# Designing a minibinder for a DUF2004 domain-containing protein

The target is a DUF2004 domain-containing protein from Cyanobacteriota.

Target sequence: MTSTPNELARRTQVALEAIQDSTGTEAGKFGADLFVSHHLEEIDAAYWLERLGTGKPGSRQILGLLIPIFDSDQREDGDFETLDFTLPGDVSNYLLSVQFDDSGNVIAIYMES

Starting binder sequence: SLNVPIEIRHRKRGRFLRAVVYAEVESDEEVEDAFRQGVRWVEERGYRLQEYDILRLGTPLLITLHAIRVRQ

Folding the sequences together gives this model.
Amino acid sequence: MTSTPNELARRTQVALEAIQDSTGTEAGKFGADLFVSHHLEEIDAAYWLERLGTGKPGSRQILGLLIPIFDSDQREDGDFETLDFTLPGDVSNYLLSVQFDDSGNVIAIYMES
Amino acid sequence: SLNVPIEIRHRKRGRFLRAVVYAEVESDEEVEDAFRQGVRWVEERGYRLQEYDILRLGTPLLITLHAIRVRQ
């Protein structure tokens, strides 16, 4: 018996991996790299120290903190075309949006507010 | 008159539209131009801007536009 929670979990993992892989590439300019640069400038070093053990984290460490944003009521049943991620602790008004094609492949990663 | 190259992505939910303008800019004038292009884009499609956010970090510019469909 196939379940929707398993597909959501799979896409969440795929999205987080794609976000990490986009860093330092052209694909990161309006996505992961912009997200990291903005939050390094705007968030106090105490946040990074508490959550990552360093006041000067790298991109991979910061992006490793990302959690999915949900109101599951905002997603229609079985509609995983876009997954959104942000930093824990309500410290950001921004998200990274990951868009999928019909086959479940990542086709875009963009920062949004 | 400026015409900064932009890319727009959008999502619709009910009567609401979120449109995001992405551009590379080198001046405040280019920021203003990109913003006006984005607002025009949403208005041409029958929406009214409700609120916006502008993030500029060096050259990359991100403008998020939250708009609502104009009652017909």

Every structure and binding outcome described here is computed rather than measured.

## Across from the target's sheet

The first candidate makes the mutations Arg11Ala and Arg18Glu in the starting binder, the initial parent sequence. According to the prediction, it binds far worse. In the parent, Arg11 forms salt bridges with the target's Asp84 and Glu112 and a hydrogen bond with Ser97, while Arg18 also pairs with Glu112. The variant sits in a different pose, with Ala11 grazing the target around Thr86 and Glu18 against its Ile69. Trading positive charge for negative beside an acidic patch plausibly dislodges the binder.

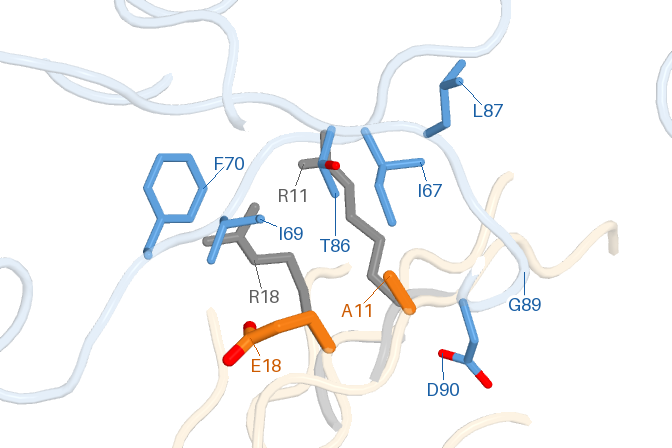
Arg11Ala and Arg18Glu near target Ile67, Ile69, Thr86 and Leu87, with the old binder laid onto the new pose, old side chains gray, new ones orange and target residues blue. In every panel, a dashed line is a polar contact in that particular model; the discussion ignores those that don't recur across predictions.

Modeled next are Tyr22Arg and Leu55His, which appear to impair binding severely. The parent's Tyr22 lies against target Phe30 and Tyr110 and hydrogen-bonds to the Met111 backbone. Its Leu55 rests on target Leu34, His38 and Tyr94. No reliable placement emerges for the variant, perhaps because these largely nonpolar surfaces suit more polar side chains poorly.

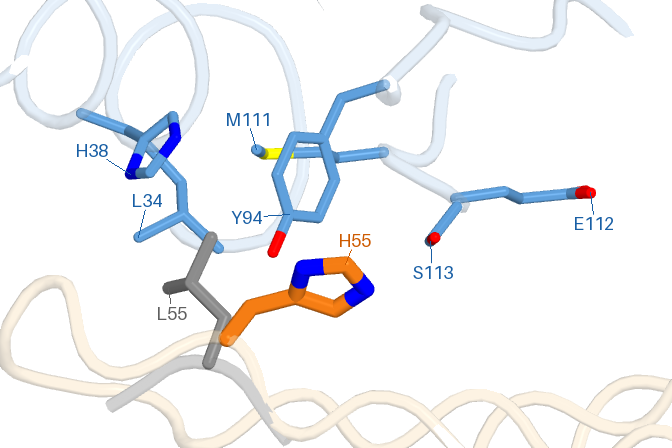
Leu55His laid onto the parent's pose, near target Leu34, His38 and Tyr94.

There is reason to expect that Glu7Arg with Arg13Gln makes binding much weaker. Glu7, on binder strand 1, hydrogen-bonds to target Tyr110, whereas Arg13 only brushes target Asp73 and Gln74. Arginine cannot accept a hydrogen bond as glutamate does, which may matter, but the variant's position is too uncertain to tell.

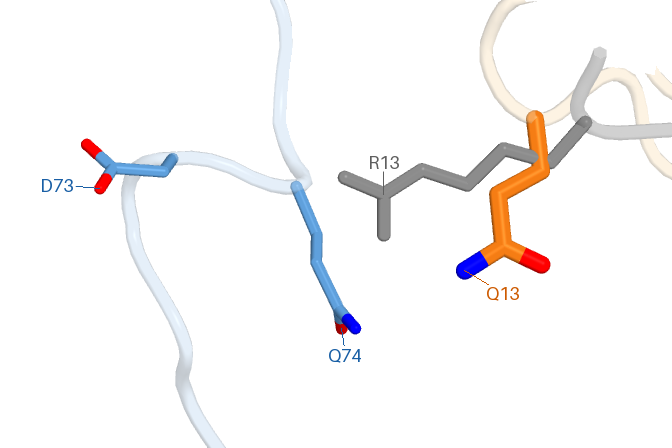
Arg13Gln laid onto the parent's pose, beside target Asp73 and Gln74.

The Arg9Ala and Arg11Ala candidate is predicted to bind far worse than the parent. Arg9 hydrogen-bonds to target Gln99 and Tyr110 and leans on the Tyr110 ring, while Arg11 serves the nearby acidic patch. Alanine has neither the reach nor the polar groups for these jobs, and the variant finds no convincing pose.

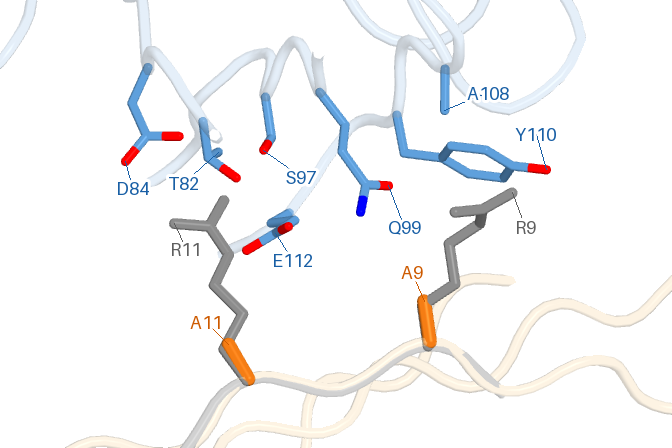
Arg9Ala and Arg11Ala laid onto the parent's pose, facing target Asp84, Ser97, Gln99, Tyr110 and Glu112.

## Around the target's Phe30 and Glu112

When Tyr22Phe and Leu61Ile are modeled, binding appears to weaken. Phe22 keeps the contacts with target Phe30 and Tyr110 but lacks the hydroxyl that bonds to the Met111 backbone. The binder's Glu7 also loses its bond to target Tyr110, and new packing by binder Arg9 and Val20 apparently does not compensate. Position 61 skims target Phe30 either way, so the hydroxyl is the likelier explanation.

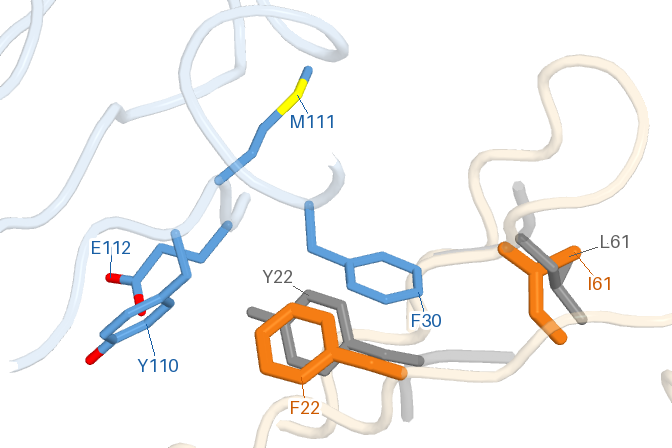
Tyr22Phe and Leu61Ile with target Phe30, Tyr110 and Met111.

Arg18Tyr with Glu24Arg is expected to make binding much weaker. Tyr18 gives up the salt bridge to target Glu112 and finds no lasting partner. Glu24, also on binder strand 2, pairs with target Lys29, so arginine there puts like charges close together. Binder Asp53 and Leu55 lose some packing too. Both mutations remove a favorable charge pairing, and either could contribute.

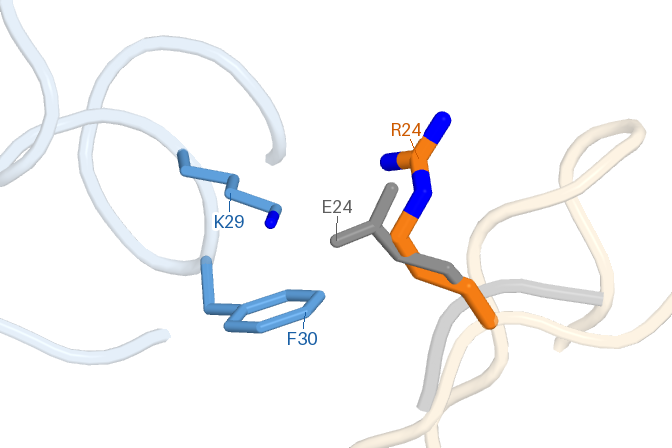
Glu24Arg beside target Lys29 and Phe30.

According to the prediction, the Arg11Lys and Tyr22Ile candidate binds worse than the parent. Lys11 preserves the salt bridges to target Asp84 and Glu112 but not the hydrogen bond to Ser97. Ile22 still touches target Phe30 but loses Tyr110 and the Met111 backbone, and the bond from binder Glu7 to Tyr110 disappears again. Charge and hydrophobicity alone seem insufficient to replace this arginine and tyrosine together.

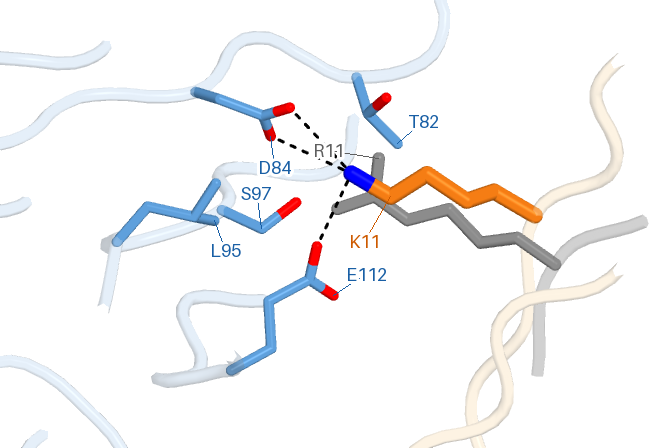
Arg11Lys among target Asp84, Ser97 and Glu112.

The next model carries Val20Arg and Arg48Glu, and they appear to enhance binding. Val20 simply rests against target Glu112. Arg20 keeps that contact, adds a salt bridge, and hydrogen-bonds to the backbone of Ser113, the target's last residue. Binder Arg18 gives up Glu112 and, along with Thr64, makes a new hydrogen bond to Ser113, while binder Asp53 loses its packing. Position 48 has no stable contact before or after, so Arg20 is the probable, though untested, source of the gain. Both mutations enter the parent sequence.

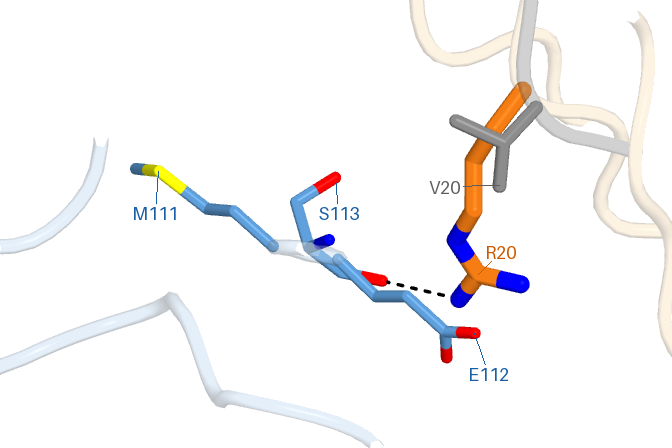
Val20Arg next to target Met111, Glu112 and Ser113.

There is reason to expect that Pro60Leu with Ile68Val makes binding stronger. Pro60, on binder strand 4, touches only target Phe30, whereas leucine spreads across Lys29, Phe30 and Leu34. Fuller coverage of this helical surface probably outweighs the hydrogen bond that binder Thr64 loses with target Ser113. Position 68 makes no persistent contact, although its effect is not tested separately. Both mutations are carried forward in the parent sequence.

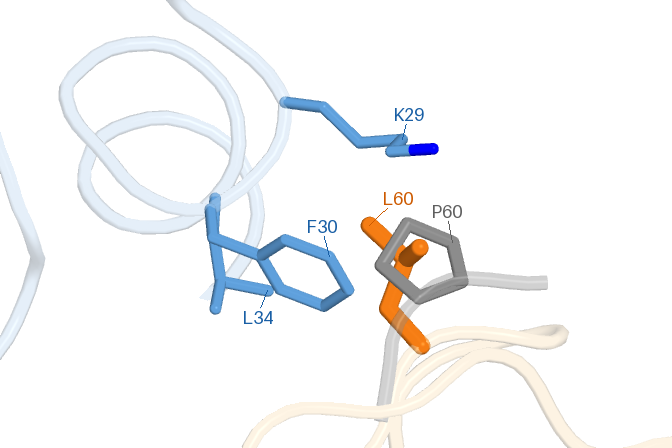
Pro60Leu against target Lys29, Phe30 and Leu34.

## Facing the target's Tyr110 and helices

The Glu7Gln and Ala23Leu candidate is predicted to bind worse than this updated parent. Glu7 now both packs against and hydrogen-bonds to target Tyr110. Gln7 retains only the bond, which may be weaker from a neutral amide. Leu23, like alanine, hardly reaches target Phe30, so its bulk adds nothing visible. Binder Thr64 swaps packing on target Ser113 for a hydrogen bond.

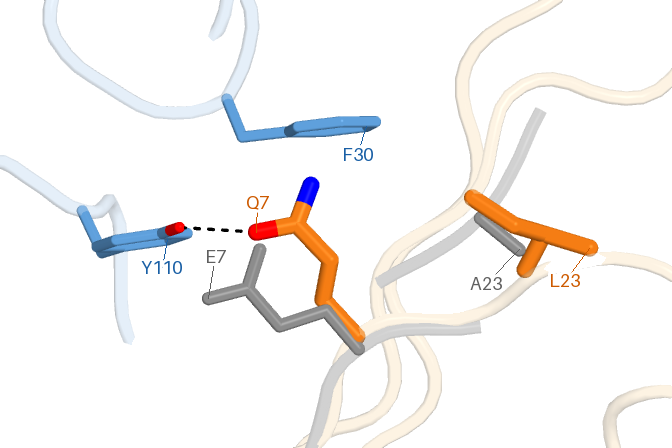
Glu7Gln and Ala23Leu with target Tyr110 and Phe30.

In the model, Glu24Phe and Leu62Phe appear to impair binding greatly. Phenylalanine cannot replace the salt bridge between Glu24 and target Lys29, and a rigid ring may not fit where Leu62 meets target Met111. Both explanations are tentative, since the variant has no dependable pose.

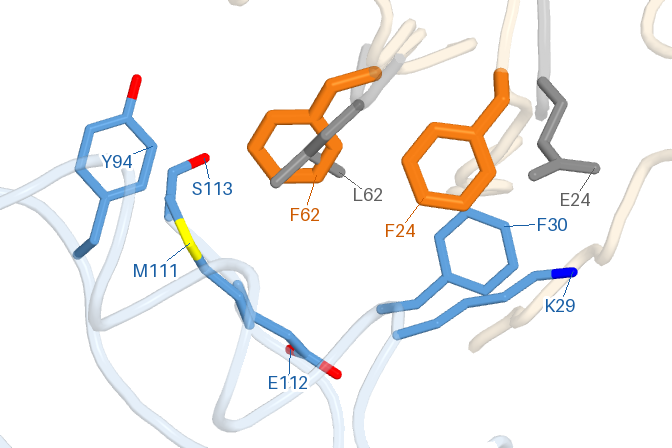
Glu24Phe and Leu62Phe near target Lys29, Phe30 and Met111.

Binding is expected to be far weaker with Gly14Ala and Leu62Ile. Ile62 keeps target Met111 and adds Leu34, binder Thr64 again trades packing for a hydrogen bond, and position 14 stays clear of the target. These contacts do not explain the drop. The binder loop at 14 might need glycine's backbone freedom.

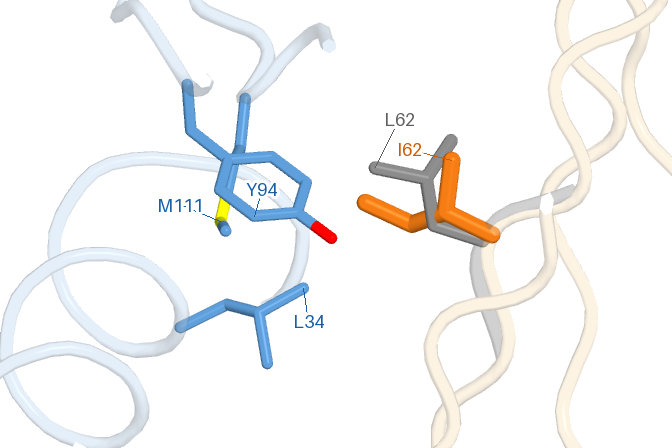
Leu62Ile near target Leu34, Tyr94 and Met111.

According to the prediction, the Arg9Met and Ala23Val candidate binds far worse than the parent, and its placement is uncertain. Arg9 bonds to target Gln99 and lies on Tyr110, while Ala23 is only at the fringe of target Phe30. Methionine offers a long, flexible chain but lacks arginine's hydrogen-bond donors, a plausible cause of the loss.

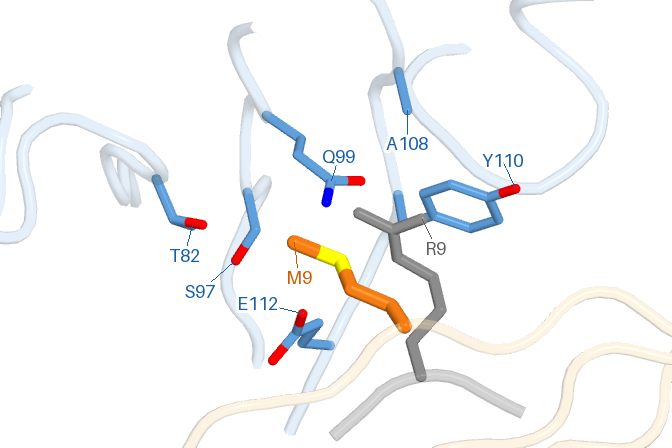
Arg9Met near target Gln99, Ala108 and Tyr110.

Modeled here are Leu57Tyr and Leu61Glu, which appear to weaken binding sharply. Leu57, on binder strand 3, sits against the target's helical Leu34, Ser37 and His38. Tyrosine keeps Leu34 and Ser37 but exchanges His38 for Glu41, while Glu61 remains marginal to target Phe30. So modest a shift hardly accounts for the outcome, and the new charge at 61 might instead unsettle the binder's fold.

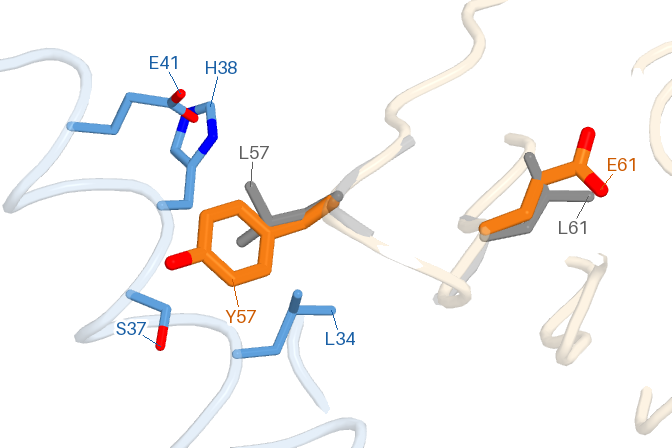
Leu57Tyr and Leu61Glu, with target Leu34, Ser37, His38 and Glu41.

There is reason to expect much weaker binding from Leu55Trp with Leu60Phe. The parent's Leu55 nestles against target His38 and Tyr94, and its Leu60 covers target Lys29, Phe30 and Leu34. The variant cannot be placed with confidence, suggesting that at least one of these sites lacks room for a large aromatic ring.

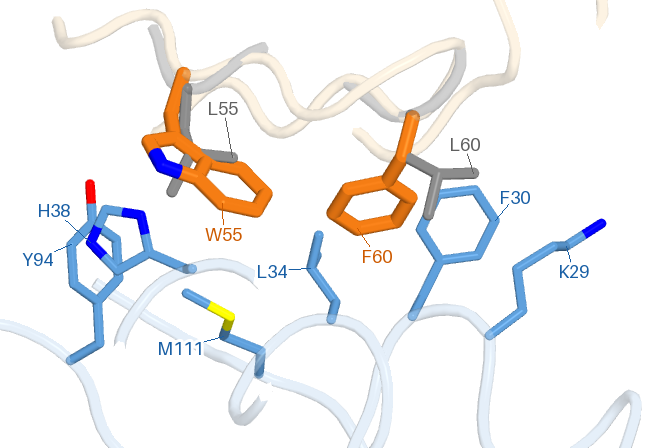
Leu55Trp and Leu60Phe laid onto the parent's pose, near target Lys29, Phe30, Leu34, His38 and Tyr94.

## Along the binder's first strand

The Arg9Phe and Arg13Gln candidate is predicted to bind far worse. Phe9 still lies on target Tyr110 but cannot bond to Gln99. In this parent, Arg13 packs against target Asp73 and bonds to its backbone, and Gln13 does neither. Binder Glu7, Arg20 and Leu62 also lose contacts, and polar gains at binder Arg18 and Thr64 evidently fall short.

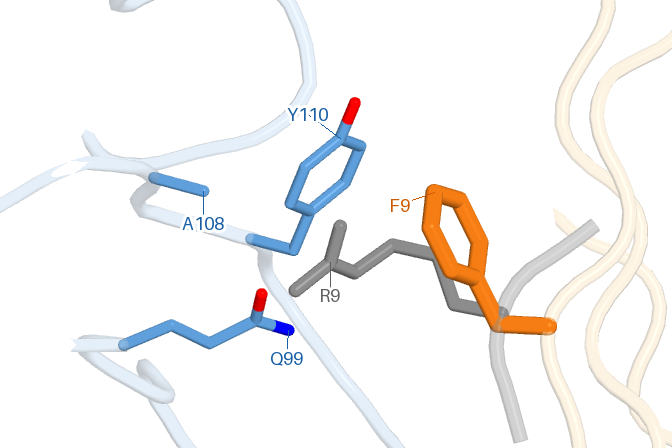
Arg9Phe with target Gln99, Ala108 and Tyr110.

Modeling Arg9Leu with Lys12Ser points to a large loss of binding. Leu9 keeps target Tyr110 but loses Gln99, and Ser12 gives up only a glancing contact with target Glu76. Binder Arg20 also loses its bond to the target's Ser113 backbone. Alanine, methionine, phenylalanine and leucine all fare badly at position 9, which suggests that arginine's polar tip matters, although each comes with a second mutation.

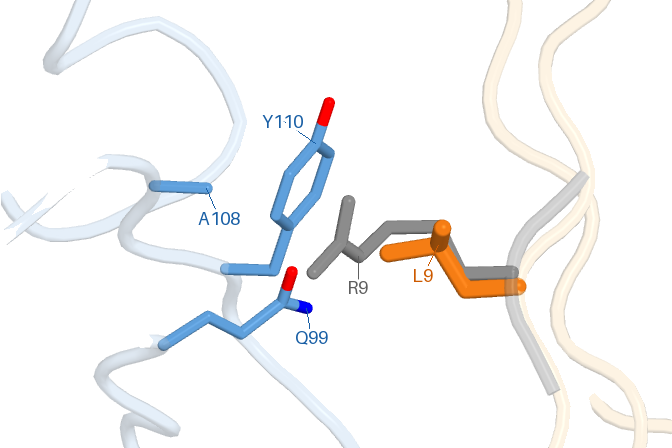
Arg9Leu with target Gln99, Ala108 and Tyr110.

Arg11Tyr with Lys12Tyr is expected to make binding weaker. Tyr11 lies against the target's loop residues Asp73 and Gln74, abandoning arginine's bonds with Asp84, Glu112 and Ser97. Tyr12 finds no stable partner. Ring packing seems a poor substitute for charge and hydrogen bonding at this patch.

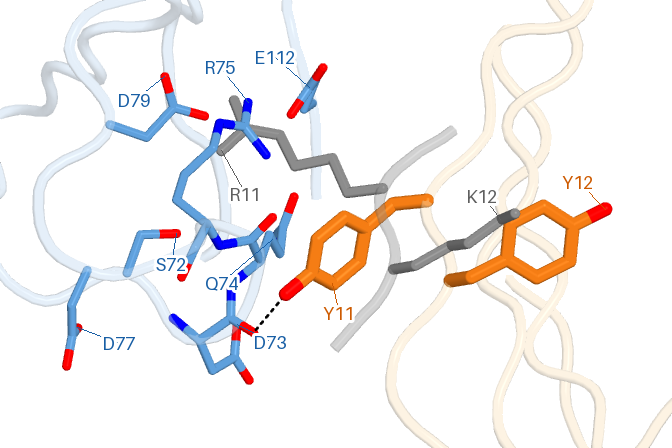
Arg11Tyr and Lys12Tyr near target Asp73, Gln74 and Glu112.

## The interface as a whole

The best design carries Val20Arg, Arg48Glu, Pro60Leu and Ile68Val. It is predicted to bind far better than the starting binder, with a confidently modeled interface.

Final binder sequence: SLNVPIEIRHRKRGRFLRARVYAEVESDEEVEDAFRQGVRWVEERGYELQEYDILRLGTLLLITLHAVRVRQ

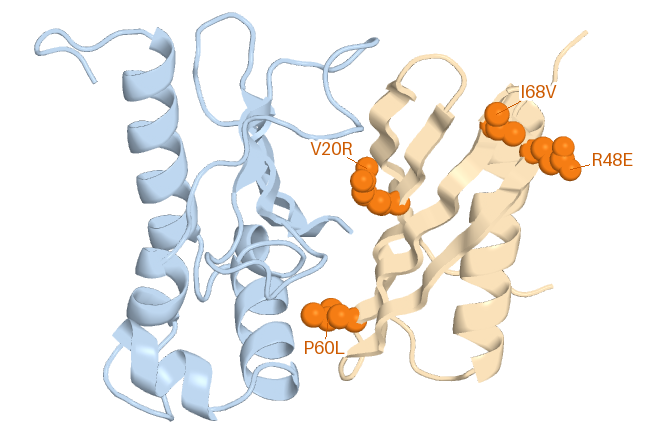
The whole final complex, with the target pale blue, the binder pale orange and the side chains that differ from the start as orange spheres.

Because every candidate pairs two mutations, preferences at single positions are inferences. Across from the target's sheet, the predictions favor long, positively charged hydrogen-bond donors: binder Arg9 for Gln99, Arg11 for Asp84, Ser97 and Glu112, and Arg20 for Glu112 and the Ser113 backbone. Binder Arg13 and Arg18 extend this surface to the target's Asp73 and Gln74.

They also favor glutamate at binder positions 7 and 24, facing target Tyr110 and Lys29 respectively. Position 22 appears to need tyrosine, whose ring meets target Phe30 and Tyr110 while its hydroxyl reaches the Met111 backbone. Leucine is preferred at binder positions 55, 57, 60 and 62, covering the target's helical surface along with Phe30, Tyr94 and Met111, with binder Thr64 resting on Ser113.

The predictions argue against stripping positive charge from the binder opposite the acidic patch, placing it beside the target's Lys29, or removing the hydroxyl of binder Tyr22. They likewise disfavor replacing the interface leucines with aromatic rings, and they suggest caution even with quiet binder positions such as Gly14.